User: A lone tryptophan sits among acids and arginines on the helical face that this antibody Fv is meant to recognise. The target is a WXG100 family type VII secretion target from Streptosporangiaceae, and I have its sequence and the starting heavy and light chains.
Target sequence: MPDQLSEWQADMRVIAEAADGIERTLQAVDATCDSSIWAGPAGDRFRDEWAQQRAAIRAALNDVRAQTQEITARVKREEEQRPMGNPSGPRASAY
Starting binder: VH: QVQLQESGAELVRPGASVKLSCKASGYTITHFYMNWVKQRPGQGLEWIGNIRGRDGYTNYNQKFKDKATLTVDKSSNTAYIQLSSPTSEDSAVYYCTRFTLISAYWGQGTTLTVSA VL: DIQLTQSPALMSASPGEKVTMTCSASSSVSDVYWYQQKPRSSPKPWIYLTSNLESGVPARFSGSGSGTSYSLTISSMEAEDAATYYCQQIDAFPLTFGGGTKLELK

Predicted starting complex, target first:
């Protein structure tokens, strides 16, 4: 079985790839909103609504990225602070 | 053509709730979000939040979620911001504004002064 | 939150000088928007979608940039250009503005 840090890092890559895929989809919709392609009042209303929904989605993606970075940093600290094969206590002074 | 007319300057005592208005003309607010922006004297611009005209759905900057309440009245084509428990930190100019990807329209601003 | 940092905070230019100010984003954005504000007036839309001049904006203004780095340039300073300029992003909530660059006539 992979170790805890390795397994966590693999999961974070899947989440990061999904977030990147969502971002590319947002960019594709942006391209269809161009006023040179879709002018007029209906287009204006769609562009306004899309701007708001896009802003909400990106805020959520940024939150997910920030949380995964925070958890990853904590897992790394915990693994580095539990030395393998070194008992706590008197052995630390043996050298 | 598109115009946003804000209410007049307000002088309030600390703790006295205040409600500022923004009347739109040249379009119907139902189909757009109305944004509110704060500017303290000598300082920059802070986005407070926005409200969707058709149903009152809101997005708030977390900094202001316990301070500001945004509403709309479709029949008068008017958006409102209510500020709870004002302090001297709330003394500022408050703008209503409509942003899209390709356009922005700003009100003239309402000066709120919260006396000490 | 996407923070926008404008530099310099304060600058002066003589008539005819080229002026360049910057807007740096803490993470990538698709575009920025620029506003001109004079004392006792509301911000005035100036440049939209990074590089498109609003109606009535003199051709001496231009905007450029991508990703995290954006700029506003005045090819030849005029007295009427003295103002504070703000950049803005609308890519992600909360919507944010830069701290402003105050441009004074020397």
């Amino acid at each position: 079985m992979p170790d805890q840090l390795s397994e966590w890092q693999a999961d974070m890559r899947v989440i990061a790839e999904a977030a990147d895929g969502i971002e590319r989809t947002l960019q594709a919709v942006d391209a269809t909103c161009d006023s040179s392609i879709w002018a007029g009042p209906a287009g204006d209303r769609f562009r306004d609504e899309w701007a708001q929904q896009r802003a909400a989605i990106r805020a959520a993606l940024n939150d997910v990225r920030a949380q995964t970075q925070e958890i990853t940093a904590r897992v790394k600290r915990e693994e580095e602070q539990r030395p393998m094969g070194n008992p706590s206590g008197p052995r630390a002074s043996a050298y | 053509q598109v115009q946003l007319q804000e209410s007049g300057a307000e002088l309030v005592r600390p703790g006295a709730s205040v409600k500022l208005s923004c009347k739109a003309s040249g379009y119907t607010i139902t189909h757009f979000y109305m944004n509110w922006v704060k500017q303290r004297p000598g300082q920059g611009l802070e986005w407070i939040g926005n409200i969707r005209g058709r149903d009152g759905y809101t997005n708030y900057n977390q900094k202001f979620k316990d301070k500001a309440t945004l509403t709309v009245d479709k029949s008068s084509n008017t958006a409102y911001i209510q500020l709870s428990s004002p302090t001297s930190e709330d003394s500022a100019v408050y703008y209503c504004t409509r942003f899209t990807l390709i356009s922005a329209y700003w009100g003239q601003g309402t000066t709120l002064t919260v006396s000490a | 939150d996407i923070q926008l940092t404008q530099s310099p905070a304060l600058m002066s230019a003589s008539p005819g000088e080229k002026v360049t100010m910057t807007c740096s984003a803490s993470s990538s954005v698709s575009d920025v928007y620029w506003y001109q504000q004079k004392p006792r007036s509301s911000p005035k839309p100036w440049i939209y979608l990074t590089s498109n001049l609003e109606s009535g904006v003199p051709a001496r203004f231009s905007g450029s940039g991508s990703g995290t780095s954006y700029s506003l340039t005045i090819s030849s300073m005029e007295a009427e250009d003295a103002a504070t300029y703000y950049c803005q992003q609308i890519d992600a909530f909360p919507l944010t503005f830069g701290g402003g660059t105050k441009l004074e006539l020397k």
What should I know before asking about edits?

Reply: That tryptophan is target W50, and the residues around it offer both charge and small nonpolar patches. In the starting model, heavy-chain R52 and R54 pair with target E49, light-chain D91 pairs with target R54 and R58, and light-chain F93 lies against target Q52, A55 and A56. Structures and binding effects here are all model predictions; nothing has been tested in an assay. Numbering runs sequentially along each chain and follows no antibody scheme.

User: The first step joins heavy-chain F32K in CDR-H1 + light-chain D91I in CDR-L3. How does the pair alter the way the binder recognises the target?

Reply: Recognition is predicted to worsen, so the starting design remains the current lead. There, heavy-chain F32 touches target D44, R45 and D48, while light-chain D91 forms salt bridges with target R54 and R58. The model finds no reliable placement for the edited binder, so its new contacts can't be read. Isoleucine has no charge to offer the two arginines, which may contribute, but the edits came together and the blame can't be divided.

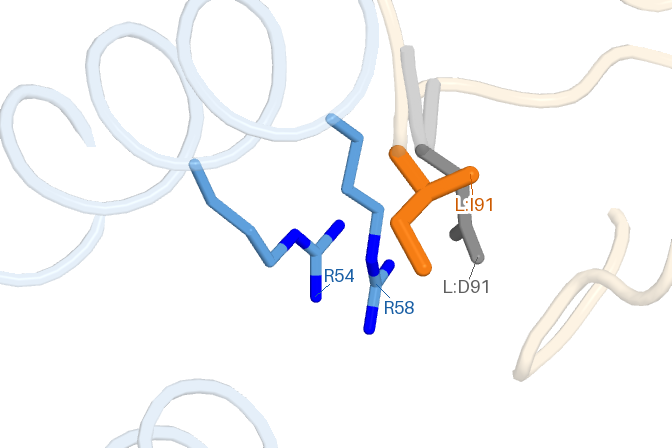
Light-chain D91I laid onto the earlier design's pose, with the old side chain gray, the new one orange and target residues R54 and R58 blue. These views use one predicted model apiece and draw its polar contacts as dashes; the text follows the consensus of the predictions, so the two can differ.

User: Next is heavy-chain T100S, in CDR-H3. Would you class it as affinity-enhancing, affinity-reducing or affinity-neutral?

Reply: Affinity-enhancing, by prediction, and S100 enters the current lead. Both T100 and S100 rest against target D48, so the listed contacts don't explain the gain. Serine is the smaller of the two and keeps the hydroxyl; perhaps a slimmer side chain simply suits this spot better.

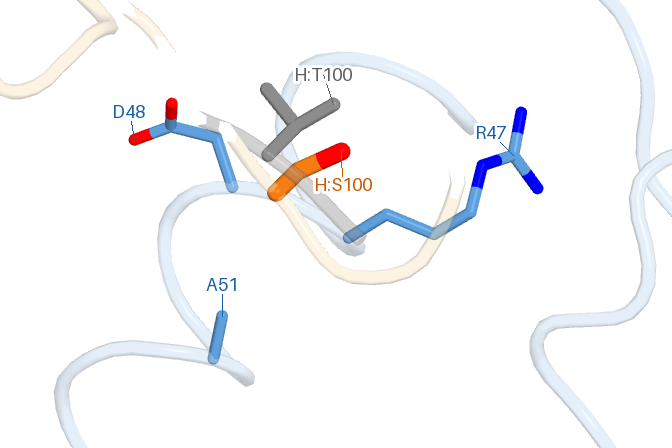
Heavy-chain T100S beside target residues R47, D48 and A51.

User: Now three edits at once: heavy-chain F99L + heavy-chain I102R, both in CDR-H3, + light-chain A92Q in CDR-L3. Do they weaken or strengthen the grip on the target?

Reply: They strengthen it in the model, and all three are carried forward. F99 made only marginal contact with target D48 and Q52, whereas the backbone of L99 hydrogen-bonds to target Q52. Position 102 moves from target R47 to target S35. Light-chain Q92 keeps A92's contact with target R58 and adds target A59 and N62. Glutamine is longer and polar, which plausibly helps it reach across that mixed patch. Heavy-chain L101 gives up its contact with target C33, and no single edit can claim the gain.

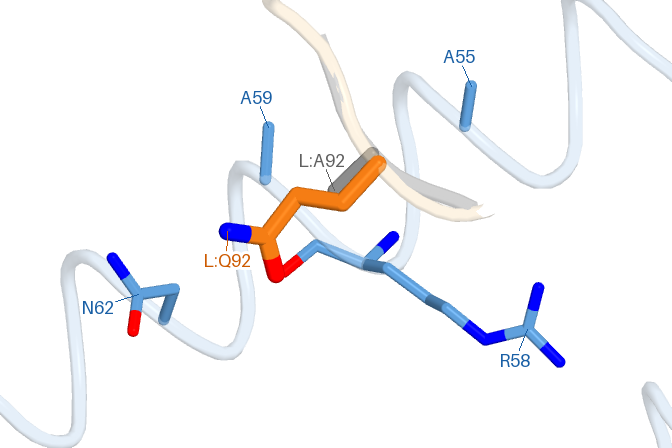
Light-chain A92Q beside target residues A55, R58, A59 and N62.

User: Weaker or stronger: the binder with heavy-chain Y33G in CDR-H1 + R54T in CDR-H2 + L99I in CDR-H3?

Reply: Neither; predicted binding stays about level, and the current lead is unchanged. That is notable, because much is lost around target E49. Y33 hydrogen-bonds to E49 and packs on E49 and Q52, while G33 keeps only its backbone hydrogen bond to target D48. T54 hardly meets E49, heavy-chain R52 also drops its salt bridge there, and I99 lacks L99's backbone bond to Q52. New contacts from heavy-chain R52 to target Q52 and from L101 to target R54 may compensate, though gains and losses among the three edits could also be cancelling.

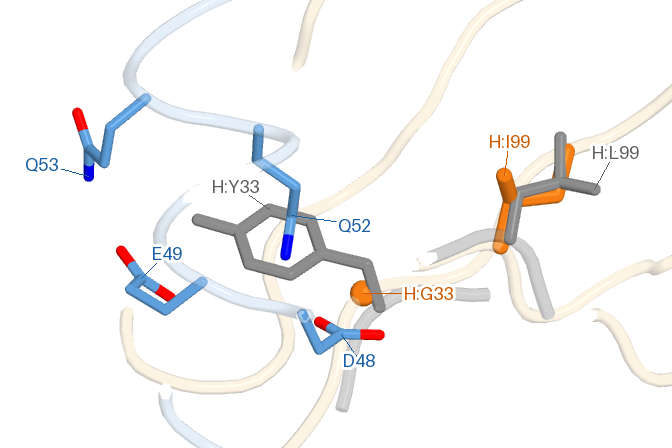
Heavy-chain Y33G and L99I beside target residues D48, E49, Q52 and Q53.

User: Take heavy-chain R52K alone, in CDR-H2. How does it alter recognition of the target?

Reply: The model expects recognition to be essentially unchanged, so R52 stays in the current lead. Both R52 and K52 form a salt bridge with target E49. Lysine preserves the positive charge, which probably accounts for the similar result. The backbone hydrogen bond from light-chain I90 to target R54 disappears, without a visible penalty.

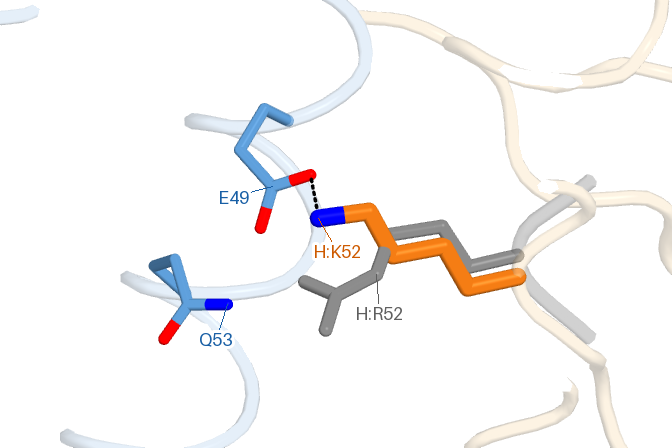
Heavy-chain R52K beside target residues E49 and Q53.

User: And heavy-chain R52S, which removes that charge altogether? Enhancing, reducing or neutral?

Reply: Affinity-neutral, as predicted, and the current lead again keeps R52. S52 has no lasting contact with the target, so the salt bridge to E49 is gone. Heavy-chain Y33 also loses its contacts with E49, and L99 its backbone bond to Q52. Heavy-chain R54 can still pair with E49, so one positive charge there may be enough.

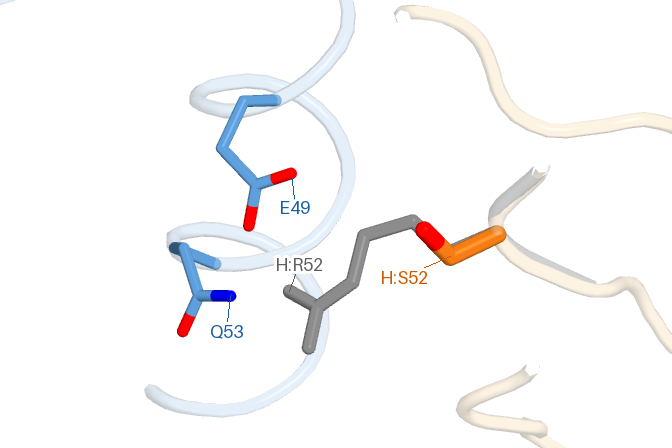
Heavy-chain R52S beside target residues E49 and Q53.

User: What about heavy-chain S100T, back to the starting residue but now among the later edits? Does it weaken or strengthen the grip?

Reply: It weakens it, according to the model, and S100 stays in the current lead. S100 packs against target D48; T100 only grazes it, and the nearby backbone bond from L99 to target Q52 is lost. Threonine's extra methyl group may crowd this position. The result agrees with the earlier gain from T100S, so serine is favoured over threonine in both settings.

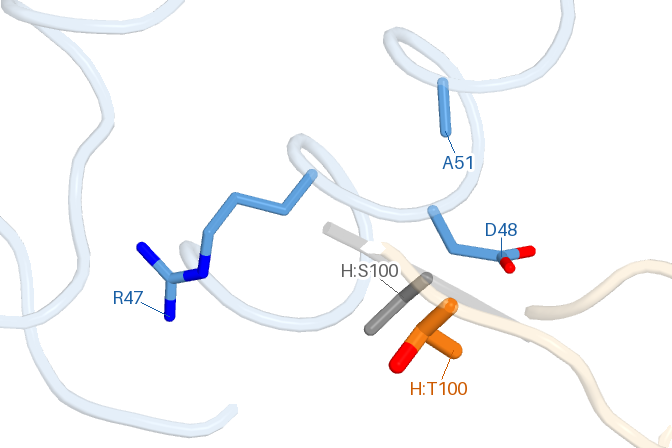
Heavy-chain S100T beside target residues R47, D48 and A51.

User: Weaker or stronger: the binder with heavy-chain R98N + S100V, in CDR-H3, + light-chain S30R, in CDR-L1?

Reply: Much weaker, by prediction, so none of the three is kept. Both R98 and N98 touch target D48 only lightly, but V100 loses the firmer contact S100 had there. Light-chain S30 hydrogen-bonds to target R58; R30 turns instead to a salt bridge with target D30. Heavy-chain L101 also loses target A51, and two backbone hydrogen bonds go, from heavy-chain L99 and light-chain I90. Valine is bulkier than serine and cannot hydrogen-bond through its side chain, a plausible part of the problem, but the edits aren't separated. The new charge pair evidently doesn't make up the loss.

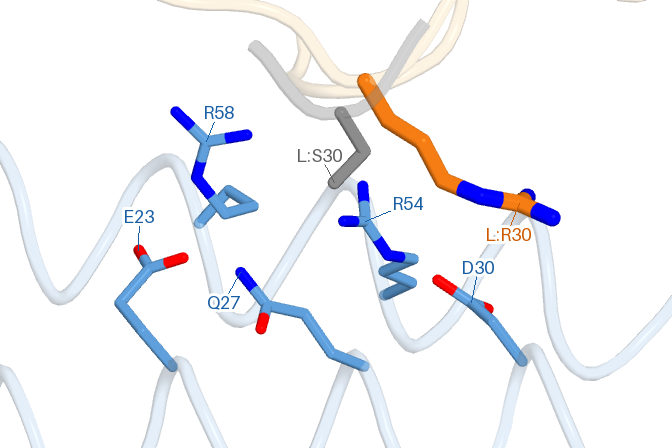
Light-chain S30R beside target residues E23, Q27, D30, R54 and R58.

User: Heavy-chain R54K, in CDR-H2, is a gentler swap. How does it alter recognition?

Reply: Little change is predicted, and the current lead keeps R54. Here R54 forms a salt bridge with target E49, while K54 makes no stable contact, and light-chain Q92 loses its touch on target N62. Heavy-chain R52 still pairs with E49, which may be why losing this second partner costs so little.

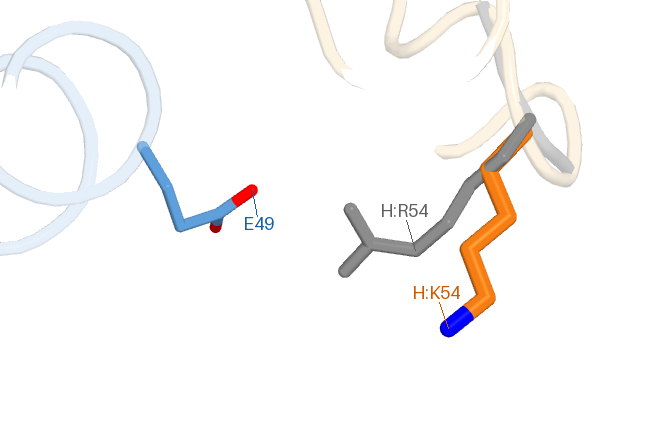
Heavy-chain R54K beside target residue E49.

User: Now heavy-chain R52S returns, joined by heavy-chain L101G in CDR-H3 + light-chain D91E in CDR-L3. Enhancing, reducing or neutral?

Reply: Strongly affinity-reducing, the model says, and the current lead stands. R52S alone was neutral, so suspicion falls on the other two edits or on the combination. L101 packs against target A51, and G101 has no steady contact. E91 keeps D91's salt bridges to target R54 and R58 but loses the backbone bond to R58. Glycine has no side chain to replace leucine's nonpolar surface, a likely cost, though the longer acid at 91 can't be cleared.

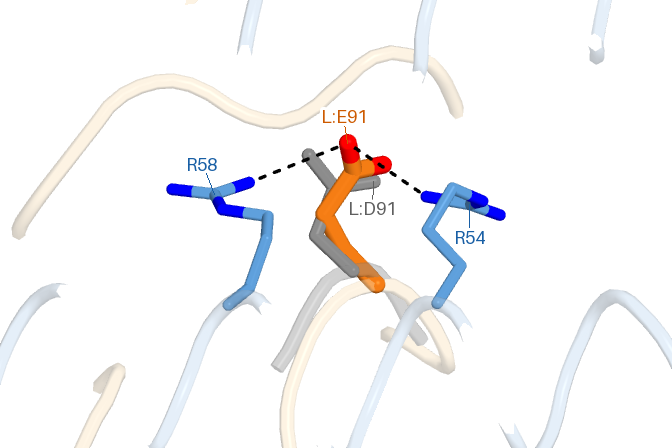
Light-chain D91E beside target residues R54 and R58.

User: Does heavy-chain R102T, in CDR-H3, weaken or strengthen the grip?

Reply: Neither, as far as the model can tell; R102 remains in the current lead. R102 packs on target S35, whereas T102 hydrogen-bonds to target R47 and packs on it. Heavy-chain L101 gains target C33 and R54, while light-chain I90 loses its backbone bond to R54. A small polar side chain seems to serve as well as a long charged one here, perhaps because one set of contacts replaces another.

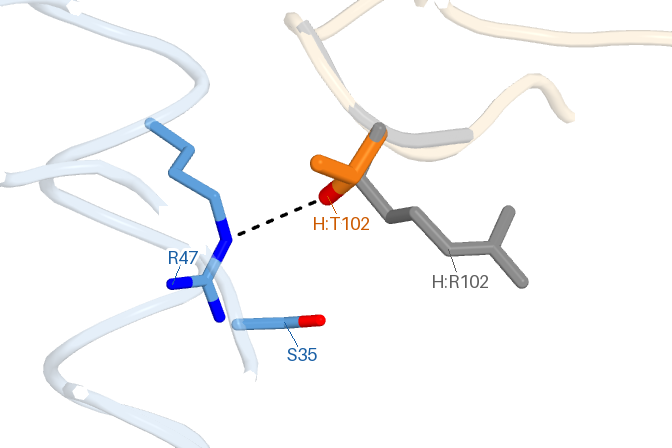
Heavy-chain R102T beside target residues S35 and R47.

User: Weaker or stronger: the binder with light-chain F93I, in CDR-L3?

Reply: Far weaker in the prediction, and because this edit stands alone, the drop belongs to it. F93 stays in the current lead. It packs on target Q52, A55 and A56; I93 keeps the two alanines and the backbone-to-backbone bond with A55 but loses Q52. Heavy-chain Y33 also loses its hydrogen bond to E49. Isoleucine is nonpolar too, so greasiness alone seems insufficient; the larger aromatic ring probably matters.

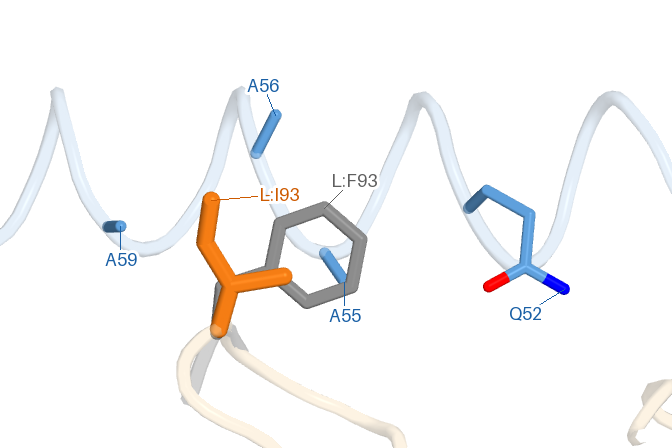
Light-chain F93I beside target residues Q52, A55, A56 and A59.

User: The next step combines heavy-chain F32L in CDR-H1 + heavy-chain L101M in CDR-H3 + light-chain S30F in CDR-L1. How is recognition altered?

Reply: It is predicted to worsen greatly, leaving the current lead as it was. Before the edits, F32 covers target D44, R45 and D48, L101 packs on target A51, and light-chain S30 hydrogen-bonds to target R58. Afterwards the modelled placement is too uncertain to interpret. Leucine lacks F32's aromatic ring, and phenylalanine can't replace S30's polar group; either could hurt, but the step doesn't say which does.

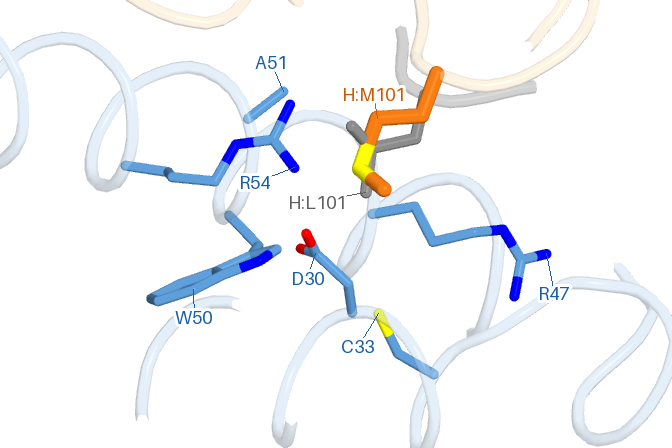
Heavy-chain L101M beside target residues D30, C33, R47, W50, A51 and R54.

User: Consider heavy-chain F32Y in CDR-H1 + S103E in CDR-H3. Enhancing, reducing or neutral?

Reply: Affinity-enhancing, by prediction, and both edits join the current lead. Y32 retains the aromatic ring and all of F32's contacts, with target D44, R45 and D48. S103 had no steady contact; E103 sits near target D44, a like charge that would normally be unfavourable. Light-chain I90 also loses its backbone bond to target R54. The contacts therefore don't explain the improvement, and the two edits can't be ranked against each other.

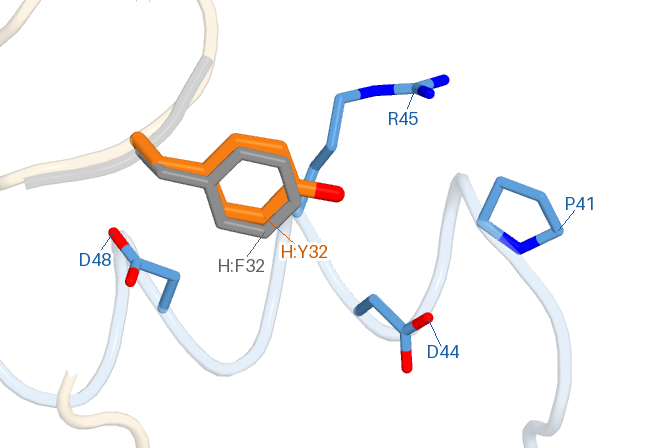
Heavy-chain F32Y beside target residues P41, D44, R45 and D48.

User: And heavy-chain N50D in CDR-H2 + S100Y in CDR-H3 + light-chain I90L in CDR-L3? Does that weaken or strengthen the grip?

Reply: It weakens it severely in the model, so the current lead is kept. In that lead, N50 hydrogen-bonds to target Q52, S100 packs on target R47 and D48, and light-chain I90 lightly touches A51, R54 and A55. No dependable pose emerges with the edits, so their new contacts are unknown. Tyrosine is far larger than serine and may not fit at 100, but the other two changes could share the blame.

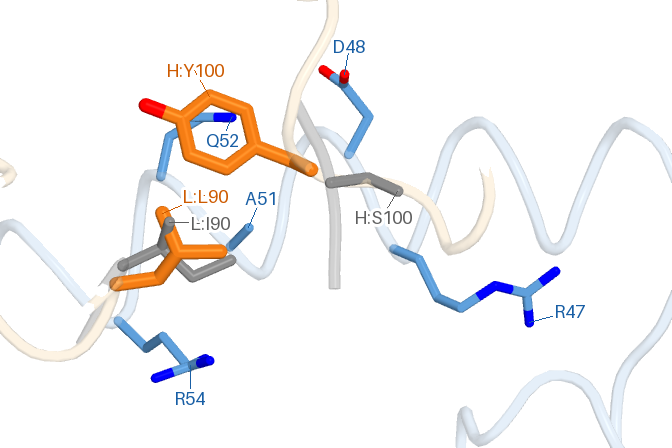
Heavy-chain S100Y and light-chain I90L laid onto the earlier design's pose, beside target residues R47, D48, A51, Q52 and R54.

User: Which design comes out best overall, and what does this target want from a binder?

Reply: The best is the lead carrying heavy-chain F32Y, F99L, T100S, I102R and S103E with light-chain A92Q. It is predicted to bind far better than the start, with moderate confidence in its modelled interface.
Final binder: VH: QVQLQESGAELVRPGASVKLSCKASGYTITHYYMNWVKQRPGQGLEWIGNIRGRDGYTNYNQKFKDKATLTVDKSSNTAYIQLSSPTSEDSAVYYCTRLSLREAYWGQGTTLTVSA VL: DIQLTQSPALMSASPGEKVTMTCSASSSVSDVYWYQQKPRSSPKPWIYLTSNLESGVPARFSGSGSGTSYSLTISSMEAEDAATYYCQQIDQFPLTFGGGTKLELK

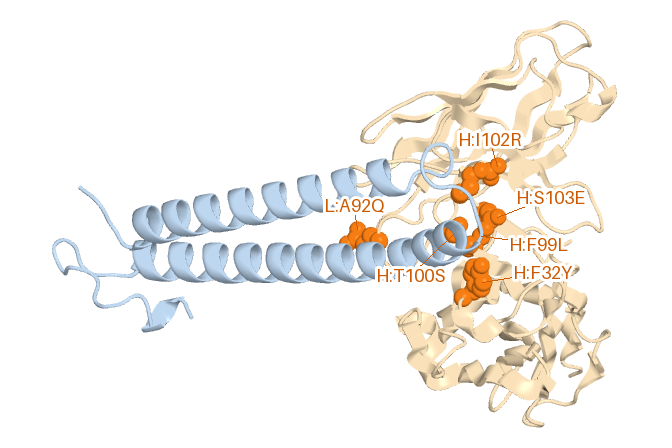
The whole final complex, target pale blue and binder pale orange, with side chains that differ from the start as orange spheres.

User: Which positions should I protect, and where do I have freedom?

Reply: The clearest message concerns light-chain 93: the predictions favor phenylalanine against target Q52, A55 and A56, and isoleucine is a poor substitute. At heavy-chain 100, beside target D48, they favor serine over threonine; valine and tyrosine appeared only in failing combinations, which fits a preference for something small.

Other preferences are less certain. An aromatic residue at heavy-chain 32 looks suited to target D44, R45 and D48, since lysine and leucine both came with losses. Leucine at heavy-chain 101 gives target A51 a nonpolar partner, and aspartate at light-chain 91 answers target R54 and R58. Glutamine at light-chain 92 and serine at light-chain 30 also look sensible, but none of these was isolated.

There is more freedom around target E49. Heavy-chain 52 tolerates lysine or serine, 54 tolerates lysine, and 102 accepts threonine in place of arginine. An extra salt bridge there isn't predicted to buy much. The predictions advise against bulk at heavy-chain 100, against trimming the ring at light-chain 93, and against trusting a new charge pair to rescue contacts lost elsewhere.